# Designing a minibinder against a YopX domain protein

The site on this YopX domain-containing protein from Tissierellia posed a mixed chemical problem. Aromatic rings lay among amides and charged groups on its strands and loops, so a binder had to cover greasy surfaces without stranding polar atoms away from water.

Target sequence: MGKIYAHTYISEEVDLRCQMVRFLVEESDGYKVAFPEEQFKDDDAFYNGYDLLKTDDAKKVGEDNDGFSKWETWQGELDDDKKVKLICYLSEYPIYNIIFTKNGEDIYQINDFRNLYSFSESALNKLQSAFPDLDYFIFK

Starting binder, 67 residues: MEYIFENDKKTIKLSLIPNRYDPELYDAHIFIYDNENPGERPRIITLIVSEESLEELKDKLEEIAKQ

A model of the two together, with the target as the first chain:
Amino acid sequence: MGKIYAHTYISEEVDLRCQMVRFLVEESDGYKVAFPEEQFKDDDAFYNGYDLLKTDDAKKVGEDNDGFSKWETWQGELDDDKKVKLICYLSEYPIYNIIFTKNGEDIYQINDFRNLYSFSESALNKLQSAFPDLDYFIFK
Amino acid sequence: MEYIFENDKKTIKLSLIPNRYDPELYDAHIFIYDNENPGERPRIITLIVSEESLEELKDKLEEIAKQ
């Protein structure tokens, strides 16, 4: 069973949120992003980041069915240009579900827009060192 | 608190974190694992529950695990 190590919230305070977004993107060299296949066509928020992240060089790596909708997961790389664009985008628009990767490993995930999960003690330690005043919960 | 509901195809883990603002509430984190692809990360669903709605949530997750 894959581990979810810890949780915190992305801050609602603008400056801190922007710092957290920059941290997440700068720690990463890739991403996995999930979009609904067609179920929420009237709710644009689930498609935030679609044009930026579902690009010609991204590859479909999964499908998921949560009992209401089908989701497609797309994997891509973060070069310097895309990092700048993603930092700017996430500073203003939340993305429903994005996993940050480095060297093929998942390190952090934003889910449901503001839930920030760390996948290892090492990932948590780096996050906690950068943002020591947030509330962290370690899952058993 | 943690609860596990499972069948041959999926494992559902429910983890409860005390709500920061209301001690009568919990932040519920639901992790849904595909047992046919055990290395994949789970699907994650979150919601806020009371003690009463927690029992309803547990019944629903148990029912989903029977399918």

All structures and binding effects described here were predicted by computer, and none was measured at the bench. Each candidate carried replacements in the parent sequence, meaning the best binder up to that point.

## 1. Position 45

The first candidate changed isoleucine 45 to valine in strand 4, where the isoleucine only grazed target Asn111. Computed binding stayed level, and the parent sequence was kept. Valine made no lasting contact, suggesting that the missing methyl group had contributed little.

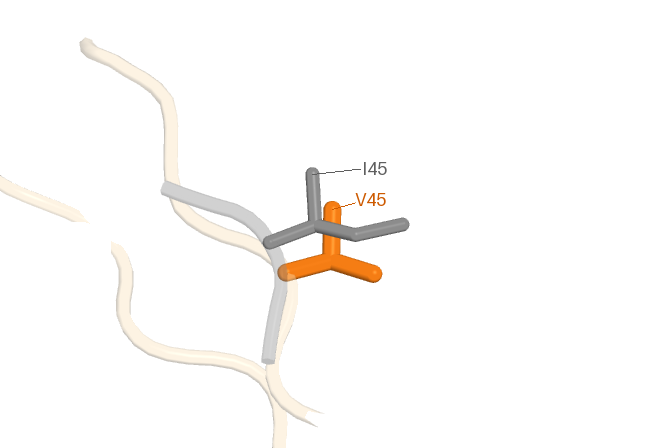
Isoleucine 45 to valine, with no target residue near enough to draw; close-ups show old side chains in gray, new ones in orange and target residues in blue. The close-ups each come from a single predicted structure, whose polar contacts are dashed; a bond that most other predictions lack is treated as absent in the text.

## 2. Positions 11 and 15

Strand 2 received threonine 11 to glutamine and serine 15 to alanine. The originals rested against target Met1 and Phe139, respectively. Predicted affinity was essentially unchanged, and neither was retained. Glutamine brushed Met1 and alanine still met Phe139, so the serine hydroxyl seemed dispensable.

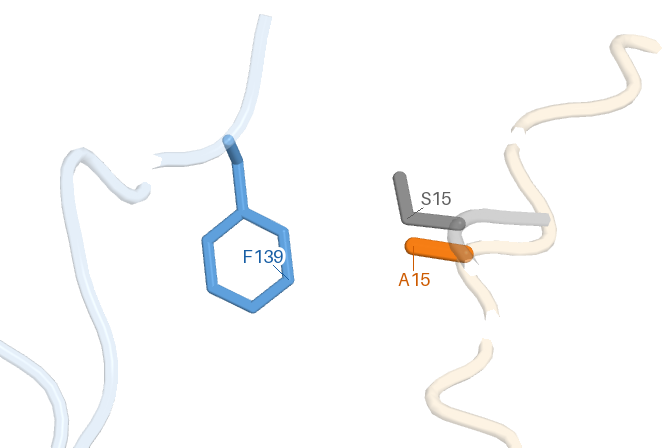
Serine 15 to alanine, beside target Phe139.

## 3. Position 13

Lysine 13 to arginine altered a strand 2 residue that hydrogen-bonded to the backbone of target Lys140. Computed binding held steady, leaving the parent sequence in place. The positive charge was preserved, but the modelled arrangement was too uncertain to assign contacts.

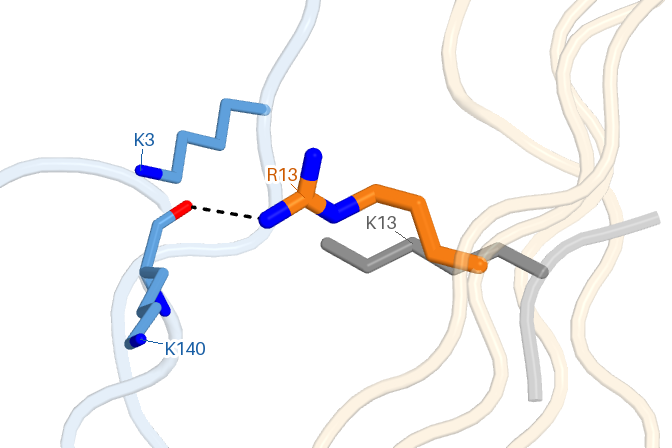
Lysine 13 to arginine, with target Lys3 and Lys140.

## 4. Positions 20, 31 and 41

This candidate combined arginine 20 to lysine, phenylalanine 31 to tyrosine and arginine 41 to methionine. The binder's loop residue Arg20 had no stable partner, while its strand 3 Phe31 touched target Ile4, Tyr117 and Phe139. Binder Arg41, also in a loop, formed a salt bridge with target Asp106, touched Phe119 and hydrogen-bonded to the Lys3 backbone.

Computed binding went down, and the set was discarded. No reliable structure emerged; losing the salt bridge or burying a new hydroxyl could have been responsible.

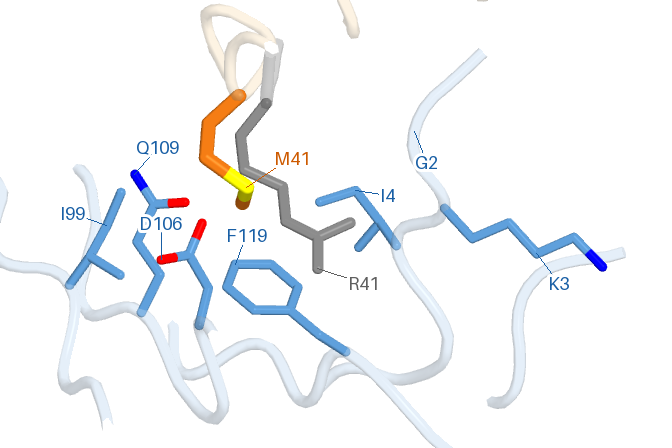
Arginine 41 to methionine, overlaid on the parent's pose, near target Lys3, Asp106 and Phe119.

## 5. Positions 13 and 33

Lysine 13 to arginine, at the contact with target Lys140, returned alongside tyrosine 33 to tryptophan. The strand 3 tyrosine lay against target Met1 and Gly2, hydrogen-bonding to the latter's backbone. Expected affinity remained about the same, so the parent sequence stood. Tryptophan kept that bond and touched target Met1 and Ile4, while arginine only skimmed Phe139 and Lys140. Small gains and losses may have cancelled.

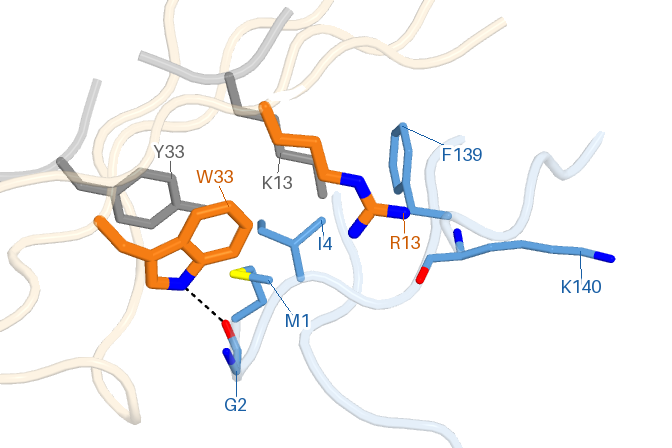
Tyrosine 33 to tryptophan and lysine 13 to arginine, with target Met1, Gly2, Ile4, Phe139 and Lys140.

## 6. Positions 41 and 46

Arginine 41 to glutamate was paired with threonine 46 to isoleucine. The arginine bridged to target Asp106, and the strand 4 threonine hydrogen-bonded to target Asp112 and Asn115. The pair was expected to reduce affinity and was dropped. Contacts were uncertain, but glutamate plausibly repelled Asp106, and isoleucine's side chain could not form hydrogen bonds.

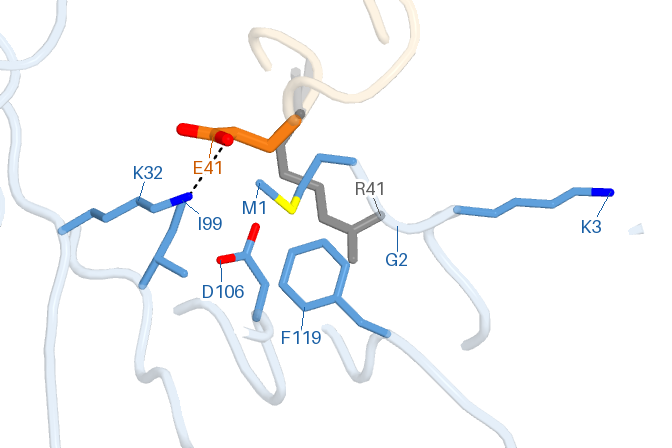
Arginine 41 to glutamate, near target Lys3, Asp106 and Phe119.

## 7. Position 15

Serine 15 to phenylalanine enlarged the strand 2 residue facing target Phe139. Computed binding went up, and this became the parent sequence. The new ring lay against Phe139, probably covering more nonpolar surface than serine or alanine could. Elsewhere, binder Ile44 reached target Phe119 and binder Thr46 bonded to target Asn111, while binder Thr11 and Lys13 lost their contacts.

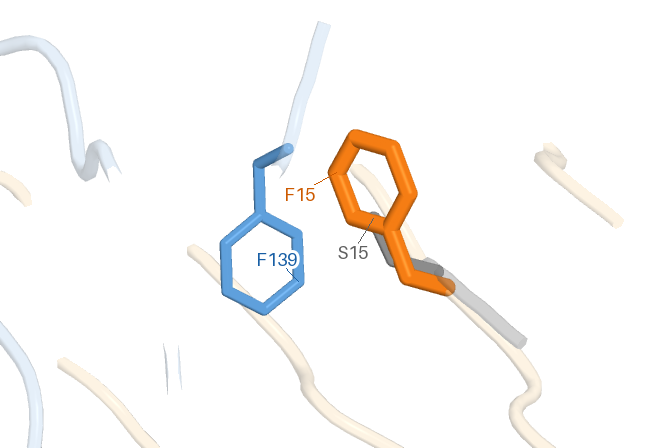
Serine 15 to phenylalanine, beside target Phe139.

## 8. Positions 47 and 57

Leucine 47 to phenylalanine in strand 4 accompanied leucine 57 to asparagine in the helix. Both leucines touched target Phe68. Computed binding fell, and neither replacement was kept. The complex could not be modelled dependably, though crowding or added polarity around Phe68 was a possible cause.

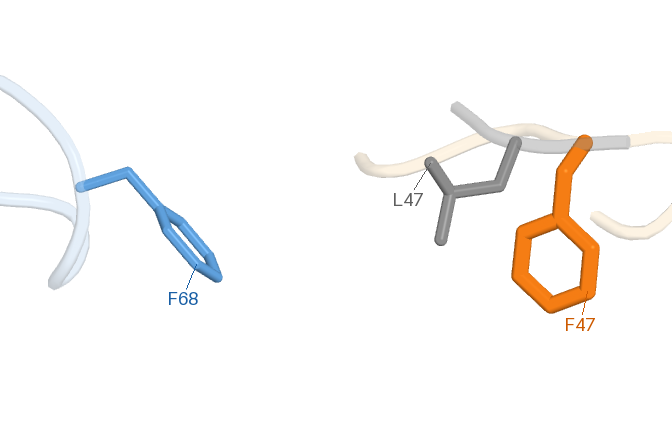
Leucine 47 to phenylalanine, beside target Phe68.

## 9. Positions 41, 42 and 44

The replacements were arginine 41 to serine, proline 42 to arginine and isoleucine 44 to valine. The original arginine paired with target Asp106, and the loop proline touched target Ile4. The strand 4 isoleucine contacted target Ile4, Tyr117 and Phe119, with a backbone hydrogen bond to Asn111.

Predicted affinity declined, so the parent sequence remained. The binder's placement was unclear; a looser loop or thinner hydrophobic packing might have contributed.

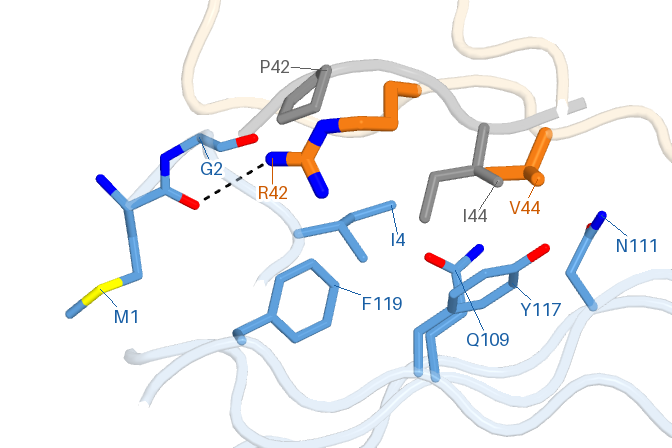
Isoleucine 44 to valine and proline 42 to arginine, near target Ile4, Asn111, Tyr117 and Phe119.

## 10. Positions 20, 31 and 47

Next came arginine 20 to glycine, phenylalanine 31 to proline and leucine 47 to glutamate. In this parent, the arginine touched target Tyr9 and paired with Asp135. The phenylalanine met target Ile4, Tyr117 and Phe139, and the leucine met Phe68.

Computed binding went down, and the candidate was set aside without a trustworthy structure. Proline, lacking a backbone NH, may have disrupted strand 3, although all three changes removed contacting side chains.

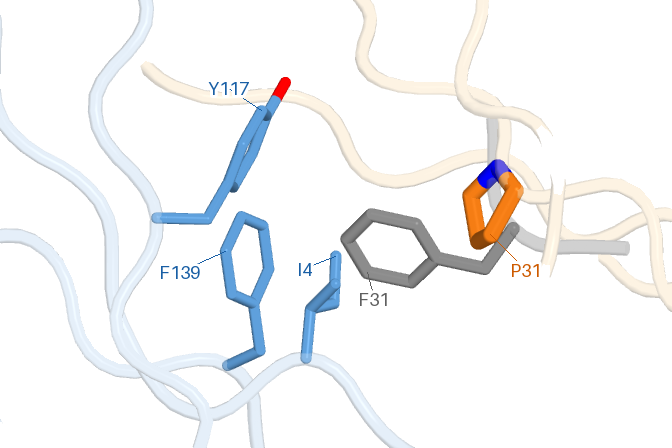
Phenylalanine 31 to proline, with target Ile4, Tyr117 and Phe139.

## 11. Positions 41 and 61

Arginine 41 to lysine changed the partner of target Asp106, while leucine 61 to glutamate changed a helix contact with target Phe68. Together they were expected to reduce affinity and were not adopted. New contacts could not be established. Lysine preserved the charge, making a carboxylate beside Phe68 a reasonable but unproven suspect.

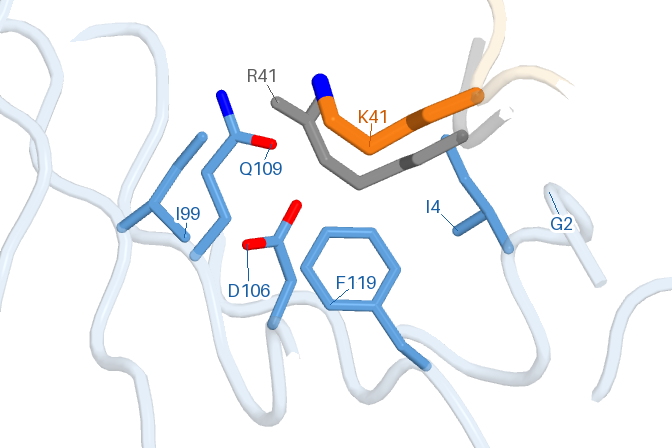
Arginine 41 to lysine, near target Asp106, Gln109 and Phe119.

## 12. Positions 31, 41 and 57

This candidate carried phenylalanine 31 to tryptophan, arginine 41 to serine and leucine 57 to tyrosine. The originals' target partners included Tyr117, Asp106 and Phe68, respectively. Computed binding dropped, and the parent sequence stayed. With the geometry unresolved, crowding by the larger rings and loss of the salt bridge both remained possible.

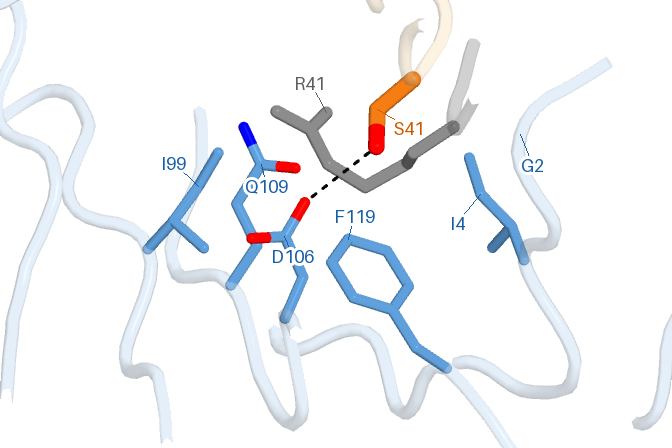
Arginine 41 to serine, near target Ile99, Asp106 and Phe119.

## 13. Position 30

Isoleucine 30 to leucine moved a branch point in a strand 3 residue that scarcely reached target Phe68. The replacement was expected to reduce affinity and was rejected. No clear binding arrangement emerged, and the original's slight contact did not explain the loss.

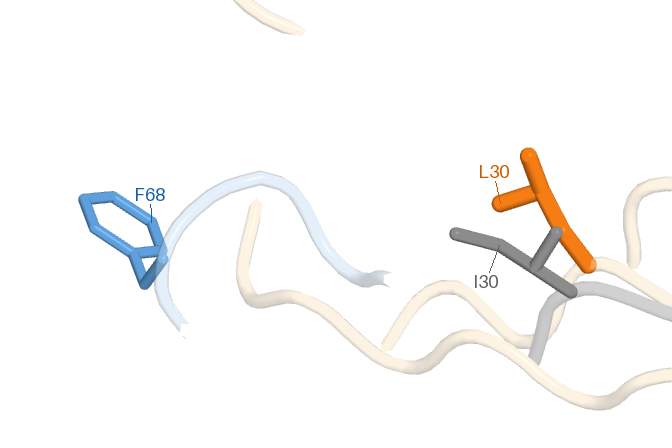
Isoleucine 30 to leucine, with target Phe68.

## 14. Position 44

Isoleucine 44 to glutamine altered the strand 4 side chain nestled against target Ile4, Tyr117 and Phe119. Computed binding went down sharply, so isoleucine stayed. Although the variant could not be placed reliably, a polar amide probably suited this hydrophobic patch poorly.

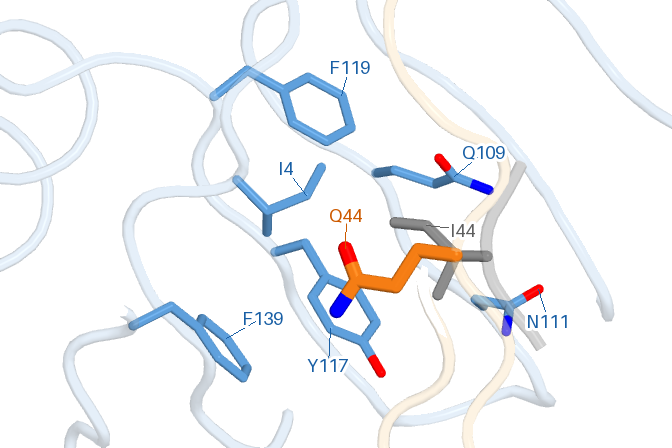
Isoleucine 44 to glutamine, overlaid on the parent's pose, near target Ile4, Tyr117 and Phe119.

## 15. Positions 31, 43 and 46

Phenylalanine 31 to valine joined arginine 43 to threonine and threonine 46 to glutamine. The ring contacted target Ile4, Tyr117 and Phe139. On strand 4, the arginine formed salt bridges with target Asp64 and Asp66, and the original threonine hydrogen-bonded to target Asn111 and Tyr117.

A large fall in computed binding ruled the set out. Its contacts were indeterminate, but it may have weakened aromatic packing, charge pairing and hydrogen bonding at once.

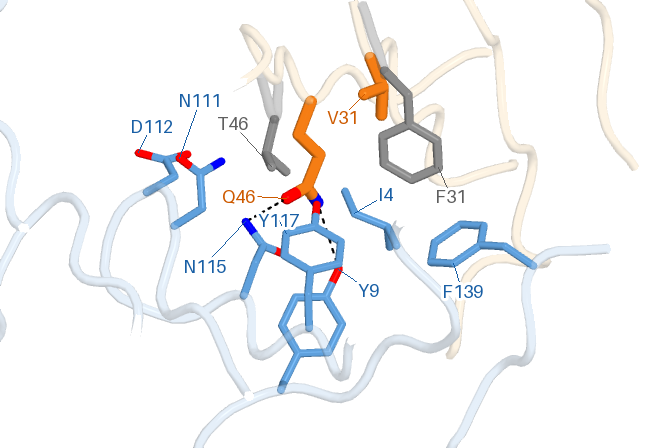
Threonine 46 to glutamine and phenylalanine 31 to valine, near target Asn111, Asn115, Tyr117 and Phe139.

## 16. Positions 45 and 46

Isoleucine 45 to valine was combined with threonine 46 to asparagine. The isoleucine now touched target Asp66 and Phe68; the threonine bonded to target Asn111 and Tyr117 and rested against Asn115. The pair was expected to enhance affinity, and both entered the parent sequence.

Valine kept the same partners. Asparagine retained the hydrogen bonds, added one to target Asn115 and touched Asp112. Its amide was the likelier contributor, although valine had been tested alone only in an earlier parent.

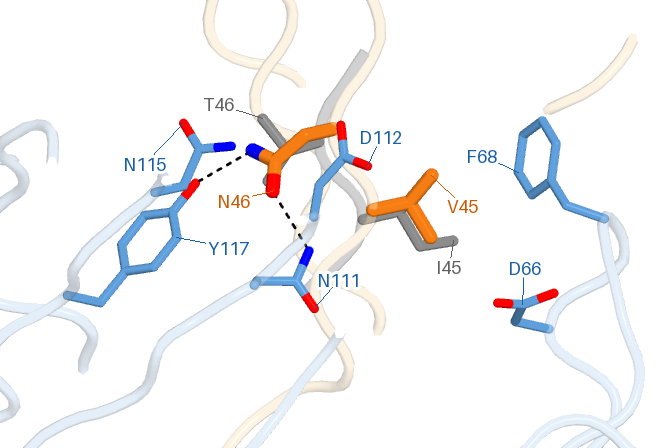
Threonine 46 to asparagine and isoleucine 45 to valine, near target Phe68, Asn111, Asn115 and Tyr117.

## 17. Positions 46 and 61

Asparagine 46 to leucine came with leucine 61 to alanine. The amide bonded to target Asn111, Asn115 and Tyr117, and the helix leucine touched target Phe68. Computed binding went down, and neither was carried forward. The new leucine sat against target Asp112 and Asn115 without hydrogen bonds, while alanine no longer held Phe68. Either loss could have mattered.

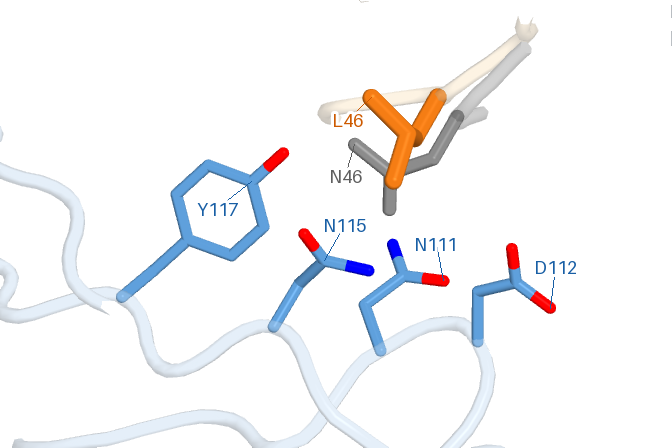
Asparagine 46 to leucine, with target Asn111, Asp112, Asn115 and Tyr117.

## 18. Positions 33 and 41

Tyrosine 33 to phenylalanine was paired with arginine 41 to threonine. The tyrosine touched target Met1, and the arginine lay against target Asp106 and Phe119, by now without a salt bridge. Computed binding rose, and both replacements were kept.

Phenylalanine met target Tyr5, as did binder Phe31 and Pro42, which left target Ile4. Threonine hydrogen-bonded to target Lys3 and Asp106 while touching Phe119. The gain could have come from these bonds, the repacking, or both.

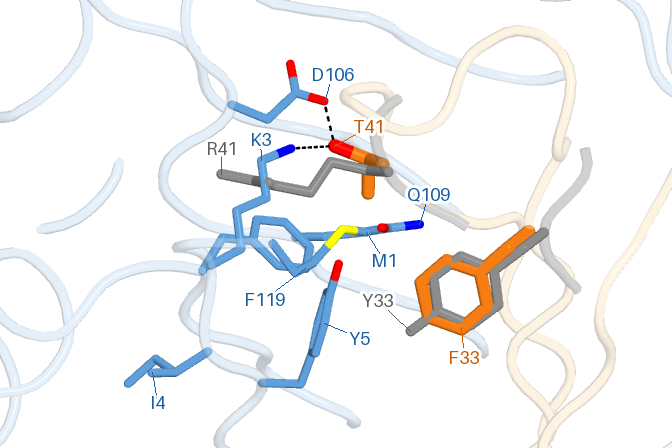
Arginine 41 to threonine and tyrosine 33 to phenylalanine, near target Lys3, Tyr5, Asp106 and Phe119.

## 19. Positions 7, 13 and 47

This candidate introduced asparagine 7 to alanine, lysine 13 to glutamate and leucine 47 to glutamine. Neither the loop asparagine nor the lysine had a steady partner, and the leucine touched target Phe68. The combination was expected to enhance affinity and became the parent sequence.

Glutamate formed a salt bridge with target Lys140, glutamine still met Phe68, and alanine made no lasting contact. The new charge pair was a plausible explanation, though it was never tested alone.

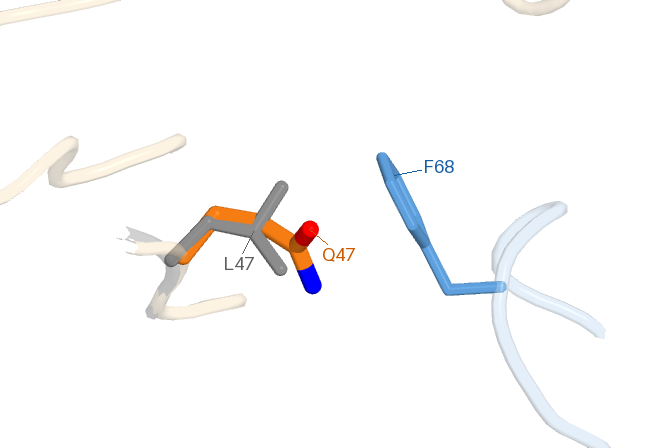
Leucine 47 to glutamine, beside target Phe68.

## What the predictions favored

Candidate 19 was the best overall, with computed binding far above the start. It carried Ala7, Glu13, Phe15, Phe33, Thr41, Val45, Asn46 and Gln47.

Final sequence: MEYIFEADKKTIELFLIPNRYDPELYDAHIFIFDNENPGETPRIVNQIVSEESLEELKDKLEEIAKQ

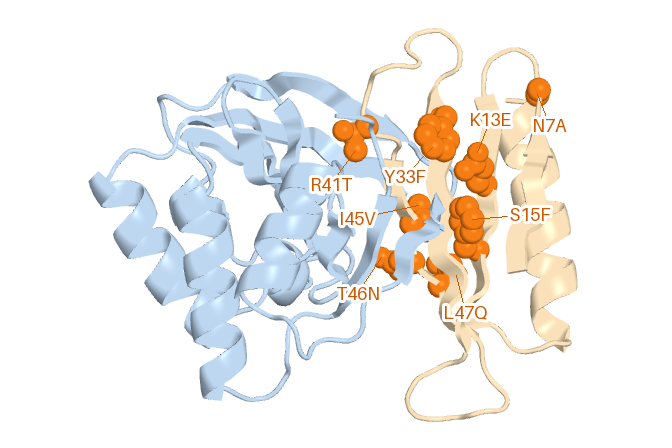
The final complex, with the target pale blue, the binder pale orange and side chains differing from the start as orange spheres.

The predictions favored hydrophobic cover for the target's rings: binder Phe15 against target Phe139, binder Phe31 among target Tyr5, Tyr117 and Phe139, and binder Ile44 against target Tyr117 and Phe119. Single replacements supported positions 15 and 44 most directly. The binder's helix leucines, 57 and 61, covered target Phe68.

Around that core, the favored design matched polar partners. Binder Asn46 offered an amide to target Asn111, Asn115 and Tyr117, and binder Thr41 offered a hydroxyl to target Asp106. Binder Arg43 supplied positive charge for target Asp64 and Asp66, and binder Glu13 supplied negative charge for target Lys140.

The clearest things to avoid in the binder were glutamine at 44 and leucine at 30. Combined replacements also argued, less directly, against disturbing Phe31, Arg43 or the helix leucines, and against a purely hydrophobic side chain at 46.